The surface covered by this nanobody combines small, nonpolar helix residues, the exposed edge of a strand, and an acidic loop. It belongs to the 50S ribosomal protein L30 from Gemmatimonadota.

Target sequence: MPAAGKGKLRIKQVRSGSGHPQRMRRTLEALGLKHHQDEVVHADHPALRGMLQQVRHLVEVTPATGSEGEDKKPRGKKADAKS

Starting nanobody: QVQLVESGGGLVQAGGSLRLSCAASGRTDNIKIMGWYRQAPGKQRELVAAIATNGLTLYGDFVKGRFTISRGNAKNTVYLQMNSLSVEDTAVYYCAASPFVQIRGRGKRRSADPYWGQGTQVTVSS

Folding the sequences together gives this model.
């Protein structure tokens, strides 16, 4: 079966943690999410999935793809570095 | 950029206890979750325990009650207290650190790949 560390998950906080139990707010913090609309990437592993279960309707989870996981960014950024 | 150093493994008699330690060094500012996995010969690697920087813990189903994960005073060190060990706990135990990467469209292009220690052998004899 898959080796640990394969694949990435994109996790977006789609609801505020305000007004929810401290347990849920602490779980969002542990994932690196503070505010509605925050978005992080984590590797897909059992510890992460256990935490996601605790906040599953506060977040949206999608697979991160190779080109999507690090953002394709505006042209012209290379010009600043004068290669 | 993060190195994980495990210690505390070894040979112990069944019913005994061991305490594993893992220290993280390097750029650890985006490490929110650390934990332990184990792999016995011929078996898949499985979660033993994980702990977040805020103290939230998780345990594998097989571990409940026998092992305890904790953090040291410095947030970059984790411990696994293993009690009531049996021969079935014989495995290589790996420390793992799980970073997060915020998506900002550009800039902070740090890897979300987990960091792994080299593993420490735990052998339980009857």
């Amino acid at each position: 079966m898959p080796a640990a560390g394969k694949g990435k998950l994109r996790i977006k906080q789609v609801r505020s943690g305000s007004g929810h139990p401290q347990r849920m707010r602490r779980t969002l913090e542990a994932l690196g999410l503070k505010h509605h609309q925050d978005e992080v990437v984590h590797a897909d592993h059992p510890a992460l999935r256990g935490m996601l279960q605790q906040v599953r309707h506060l977040v949206e989870v999608t697979p991160a793809t190779g080109s999507e996981g690090e953002d394709k960014k505006p042209r012209g950024k290379k010009a600043d570095a004068k290669s | 950029q993060v190195q994980l150093v495990e210690s505390g493994g070894g040979l112990v008699q069944a019913g005994g206890s061991l305490r594993l330690s893992c220290a993280a060094s390097g750029r650890t500012d985006n490490i929110k979750i650390m934990g332990w996995y184990r792999q016995a010969p011929g078996k898949q690697r499985e979660l033993v325990a994980a702990i977040a920087t805020n103290g939230l813990t998780l345990y594998g189903d097989f571990v409940k009650g026998r092992f305890t994960i904790s953090r040291g005073n410095a947030k970059n060190t984790v411990y696994l207290q293993m009690n009531s060990l049996s021969v079935e706990d014989t495995a290589v135990y790996y420390c793992a650190a799980s970073p997060f990467v915020q998506i900002r469209g550009r800039g902070k292009r740090r890897s979300a790949d987990p960091y792994w220690g080299q593993g420490t052998q735990v052998t339980v004899s009857s």

Numbering runs sequentially along each chain, without an antibody scheme. Every structure and outcome here comes from computation, not from an assay. Each trial makes one or more swaps in the incumbent, the best binder so far.

## Trial 1: Position 58

The swap is L to Y at position 58 in CDR2, where leucine rests against target A47 and G50. The ranking is essentially unchanged, so the starting design stays. Tyrosine meets target P46 and A47, apparently fitting without a net benefit.

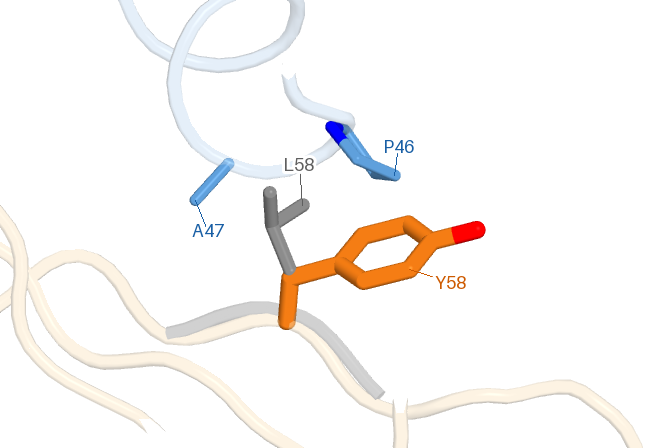
L to Y at position 58 near target P46 and A47, with the old binder overlaid on the new pose (old side chain gray, new orange, target residues blue). The close-ups each come from a single predicted structure, whose polar contacts are dashed; the text goes by what most predictions agree on, which may be fewer bonds.

## Trial 2: Positions 104 and 105

CDR3 takes R to L at position 104 and G to L at position 105. The arginine grazes target D71, to which the glycine backbone hydrogen-bonds. The variant is a poorer predicted binder. It cannot be placed reliably on the target. Leucines may suit this charged neighborhood badly, but neither swap can be singled out.

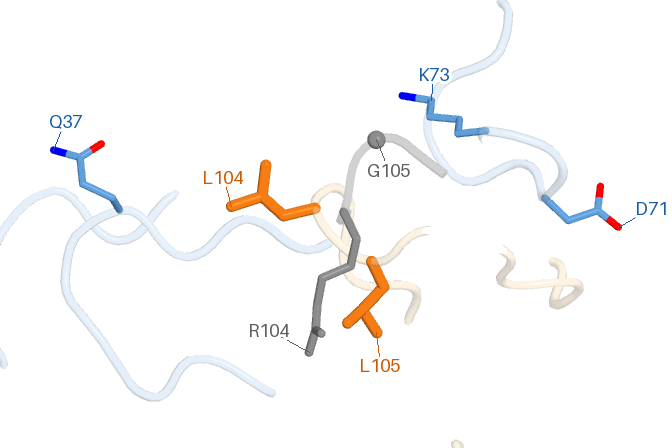
R to L at position 104 and G to L at position 105, with target Q37, D71 and K73.

## Trial 3: Positions 99 and 106

P to N at position 99 accompanies R to Y at position 106. In CDR3, the proline brushes target V41 and H42, and the arginine target D71 and K73. The calculation disfavors the pair. With no dependable pose, contacts cannot explain why.

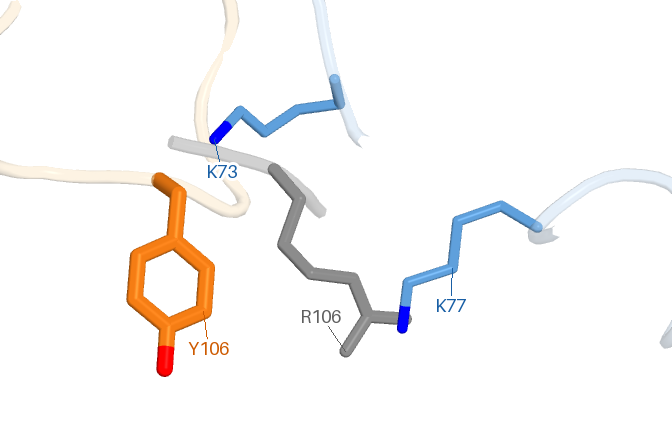
R to Y at position 106, overlaid on the earlier pose near target K73 and K77.

## Trial 4: Position 58

L to G at position 58 replaces the leucine lying against target A47 and G50. This ranks worse. The pose is uncertain, but glycine plausibly gives up useful nonpolar contact and loosens CDR2.

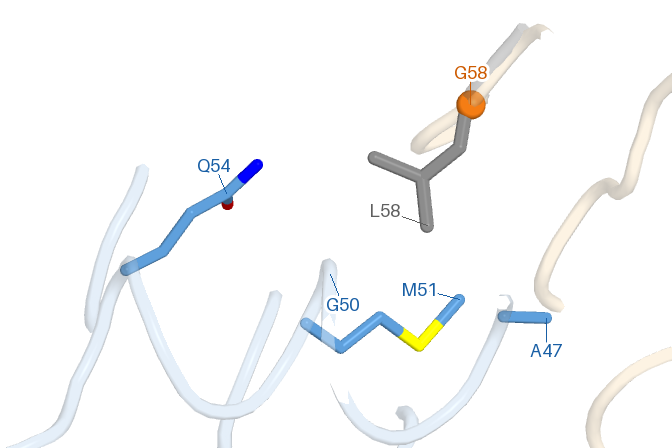
L to G at position 58, overlaid on the earlier pose near target A47, G50 and M51.

## Trial 5: Position 55

G to E at position 55 alters a CDR2 residue that skims target R26. Predicted binding holds level, and glycine stays. The glutamate finds no lasting partner despite the nearby positive charge.

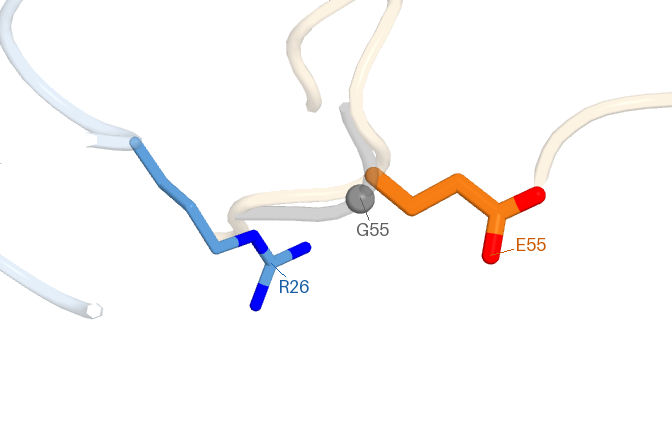
G to E at position 55, with target R26.

## Trial 6: Positions 52 and 100

A to M at position 52 comes with F to Q at position 100. The CDR2 alanine contacts target A30, while the CDR3 phenylalanine covers target G32, V40 and H42. The variant is predicted to bind more weakly. No trustworthy pose emerges; crowding by methionine or lost nonpolar contact at 100 could be responsible.

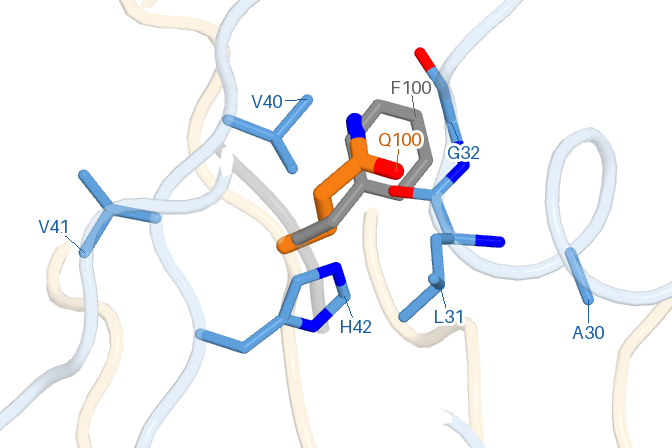
F to Q at position 100, with target G32, V40 and H42.

## Trial 7: Position 100

F to V at position 100 replaces the same ring over target G32, V40 and H42. The modelled interface improves greatly, and this becomes the incumbent. Valine keeps contact with target V40 and H42, while binder Q102 gains a hydrogen bond to the backbone of target G32. A smaller nonpolar side chain probably lets the loop settle more comfortably.

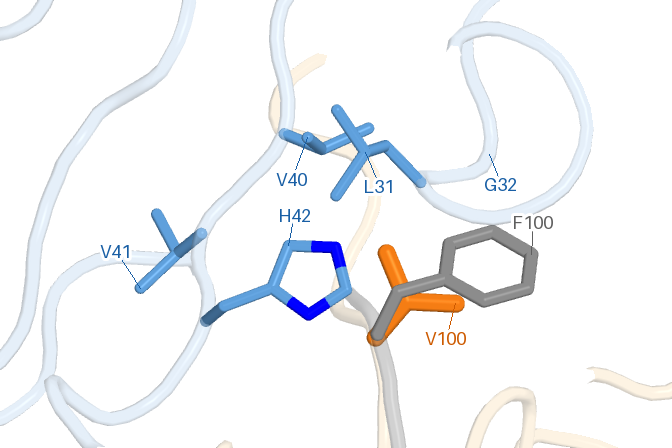
F to V at position 100, with target G32, V40 and H42.

## Trial 8: Positions 101 and 108

The swaps are V to F at position 101 and K to L at position 108. The valine pairs its backbone with target V41 and touches target G69; the lysine grazes target E70 and D71. The result ranks about the same, and neither is kept. Phenylalanine preserves the backbone bond, which may matter more than the side chain here, and leucine makes no stable contact.

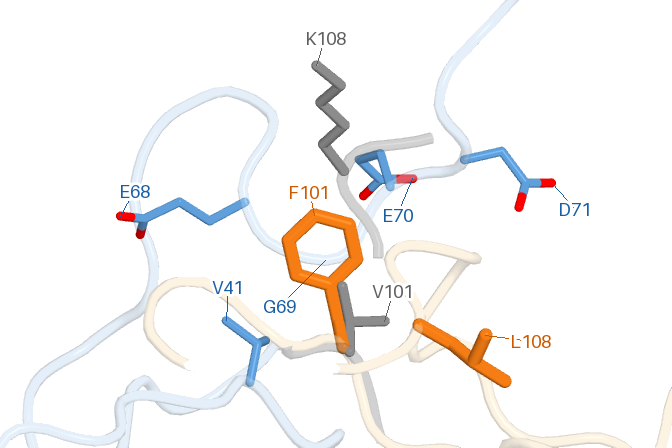
V to F at position 101 and K to L at position 108, with target V41, G69, E70 and D71.

## Trial 9: Positions 33 and 55

I to V at position 33 joins G to K at position 55. The CDR1 isoleucine leans on target M51, and the glycine skims target R26. The modelled interface deteriorates. Both contacts persist, but binder Y37 loses its hydrogen bond to target H45. Thinner packing at 33 or repulsion between lysine and target R26 might contribute.

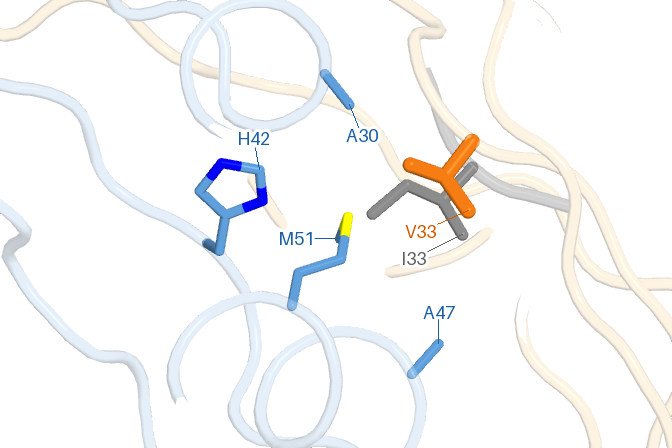
I to V at position 33, with target A30, A47 and M51.

## Trial 10: Position 103

I to L at position 103 changes a CDR3 residue that contacts target R10, E39, V40 and V41 and shares a backbone hydrogen bond with E39. This is a better predicted binder and the new incumbent. Leucine retains the bond and trades target V40 for E68. Branching farther from the backbone may fit better among these long target side chains.

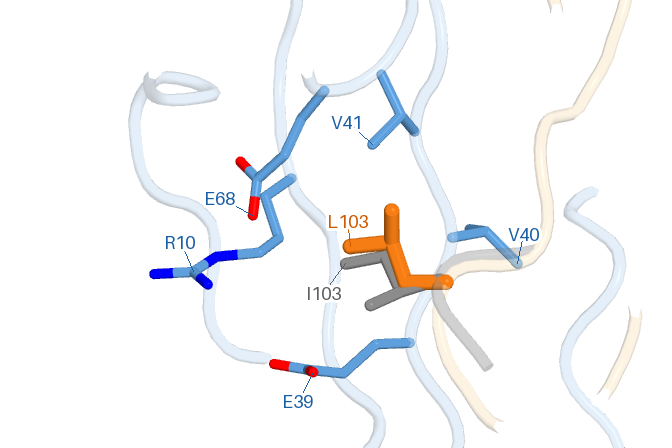
I to L at position 103, with target R10, E39, V41 and E68.

## Trial 11: Position 113

D to Q at position 113 replaces a CDR3 aspartate that forms a salt bridge with target K8 and lies near the like charge of target E70. The design ranks worse. Glutamine only brushes K8, suggesting that the bridge outweighs any repulsion.

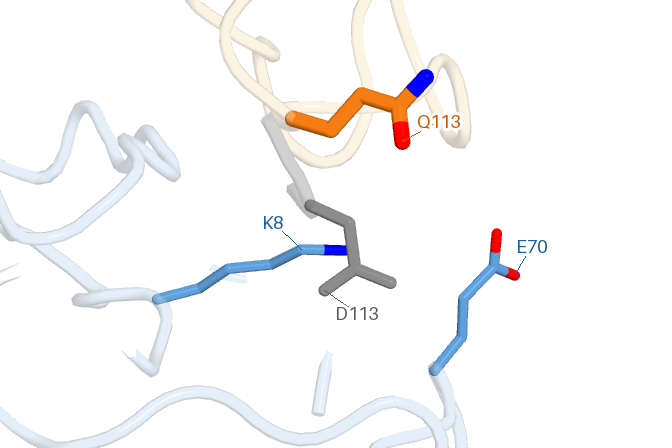
D to Q at position 113, with target K8 and E70.

## Trial 12: Position 103

L to N at position 103 exchanges the leucine nestled among target R10, E39, V41 and E68. Weaker binding is predicted. Asparagine keeps the backbone pairing and adds hydrogen bonds to target E39 and E68. These probably fail to repay the cost of shedding water and losing a nonpolar side chain.

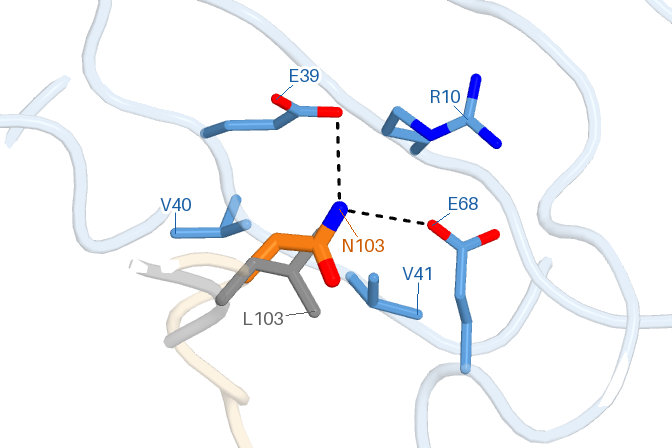
L to N at position 103, with target R10, E39, V41 and E68.

## Trial 13: Position 112

Next is A to E at position 112 in CDR3. Alanine sits against target K8, V41, H42 and G69, bonding to the G69 backbone. The modelled interface deteriorates sharply. Glutamate loses these close contacts and only grazes target K8 and A43, so the space seems too tight for a long, charged residue.

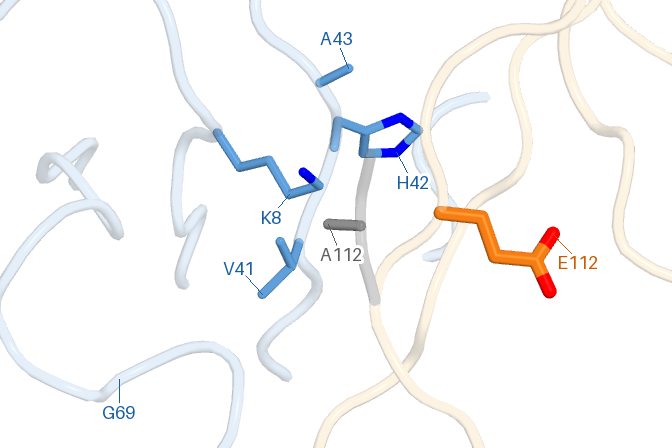
A to E at position 112, with target K8, V41, H42 and G69.

## Trial 14: Position 100

V to E at position 100 replaces the valine on target V40 and H42. The swap is disfavored by the calculation. Glutamate touches both, plus target G32, but partly burying a charge there is likely costly.

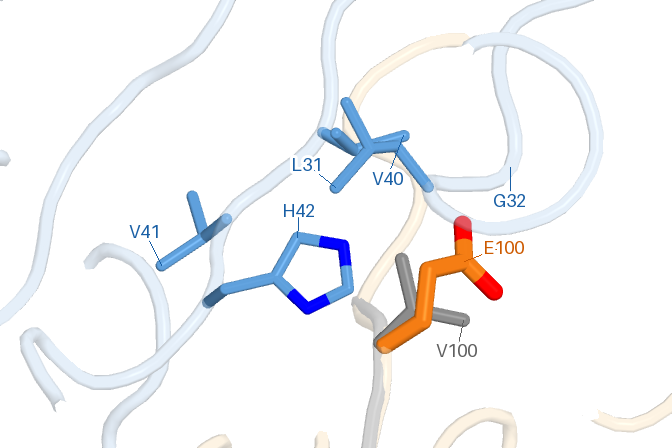
V to E at position 100, with target G32, V40 and H42.

## Trial 15: Position 58

L to W at position 58 changes the leucine beside target A47 and G50. This yields a poorer predicted binder. Tryptophan contacts target M51 instead, perhaps too bulky for a spot that accommodates leucine or tyrosine.

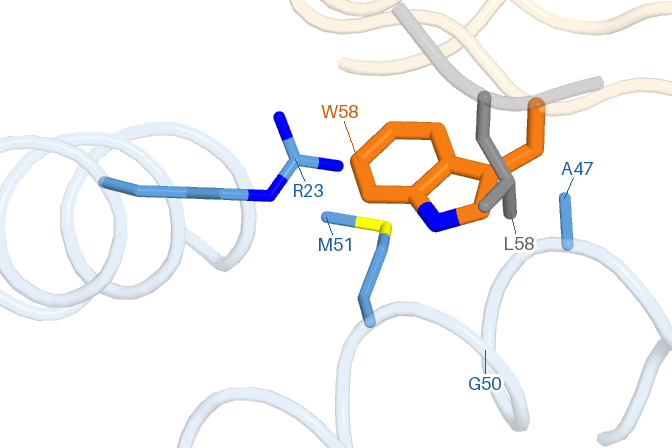
L to W at position 58, with target A47, G50 and M51.

## Trial 16: Positions 99 and 114

CDR3 receives P to T at position 99 and P to L at position 114. The first proline brushes target V41 and H42; the second rests on target A43. The calculation favors the pair, and both carry forward. Threonine remains peripheral, leucine meets target H45 as binder S98 leaves it, and binder R27 gains a salt bridge to target D71. Removing prolines may let the loop adjust, though neither swap is tested alone.

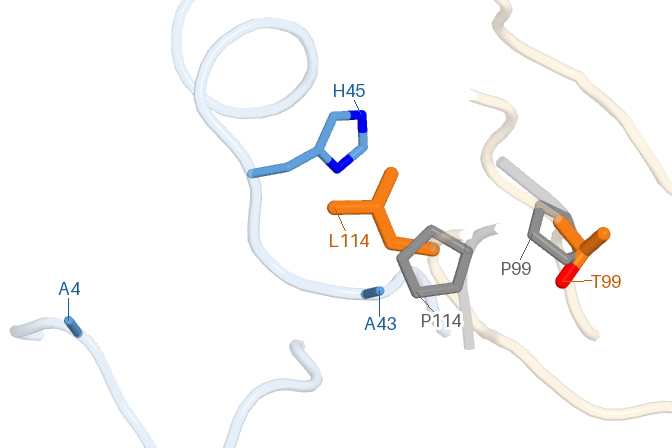
P to T at position 99 and P to L at position 114, with target A4, A43 and H45.

## Trial 17: Positions 99 and 109

T to L at position 99 is paired with R to Q at position 109. The threonine lightly touches target V41 and H42, and the arginine target D71. The variant ranks worse. Both new residues stay marginal, but binder R27 loses its salt bridge and binder S111 leaves target E70 and D71. Less positive charge near the acidic loop could explain this, although the leucine may contribute.

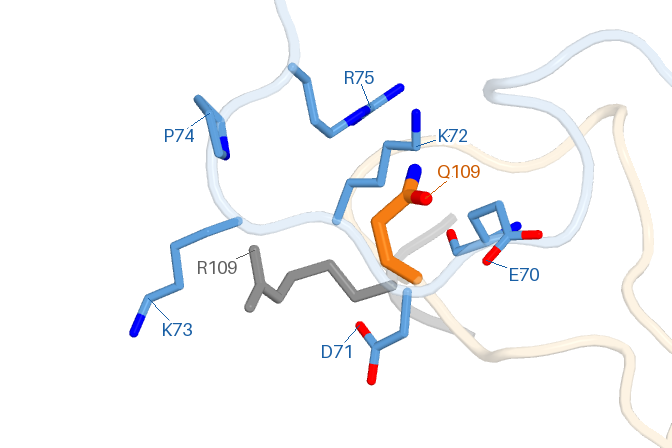
R to Q at position 109, with target E70 and D71.

## Trial 18: Position 109

R to K at position 109 alters the same arginine at the edge of target D71. Predicted binding hardly moves, so arginine stays. Lysine makes the same glancing contact, suggesting that either positive residue serves.

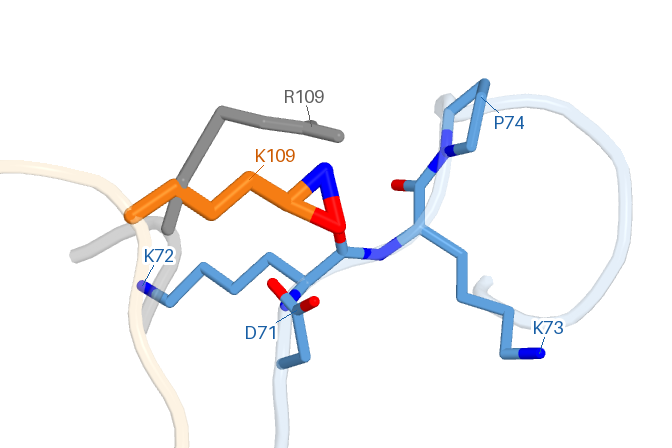
R to K at position 109, with target D71 and K73.

## What this target wants

The best design comes from trial 16 and ranks far better than the start, with a confidently predicted interface. It carries P to T at position 99, F to V at position 100, I to L at position 103 and P to L at position 114.

Final nanobody: QVQLVESGGGLVQAGGSLRLSCAASGRTDNIKIMGWYRQAPGKQRELVAAIATNGLTLYGDFVKGRFTISRGNAKNTVYLQMNSLSVEDTAVYYCAASTVVQLRGRGKRRSADLYWGQGTQVTVSS

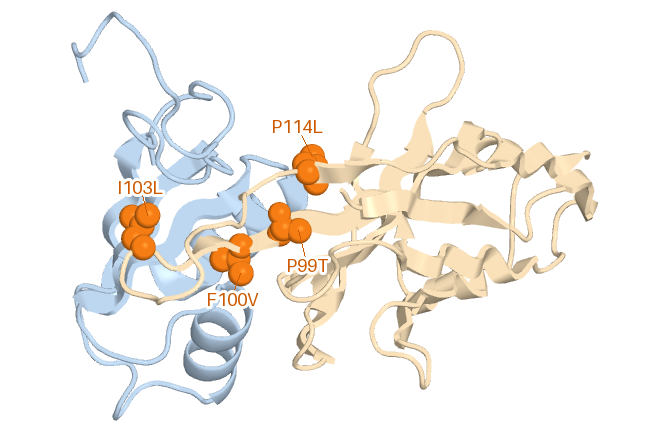
The final complex, with the target pale blue, the binder pale orange and side chains differing from the start as orange spheres.

The predictions favor a CDR3 that pairs with the target strand through the backbones of binder positions 101 and 103. Around that pairing, they prefer compact, nonpolar valine at 100, leucine at 103, small alanine at 112, and aspartate at 113 facing target K8. Binder T99 and L114 are favored together, and a positive residue at 109 may suit the acidic loop. Against the target helices, the best design retains nonpolar I33, A52 and L58, though only position 58 is tested alone.

On these predictions, the things to avoid in the binder are glutamate at 100 or especially 112, a bulky ring at 100, polar asparagine at 103, loss of charge at 113, and either extreme of size at 58.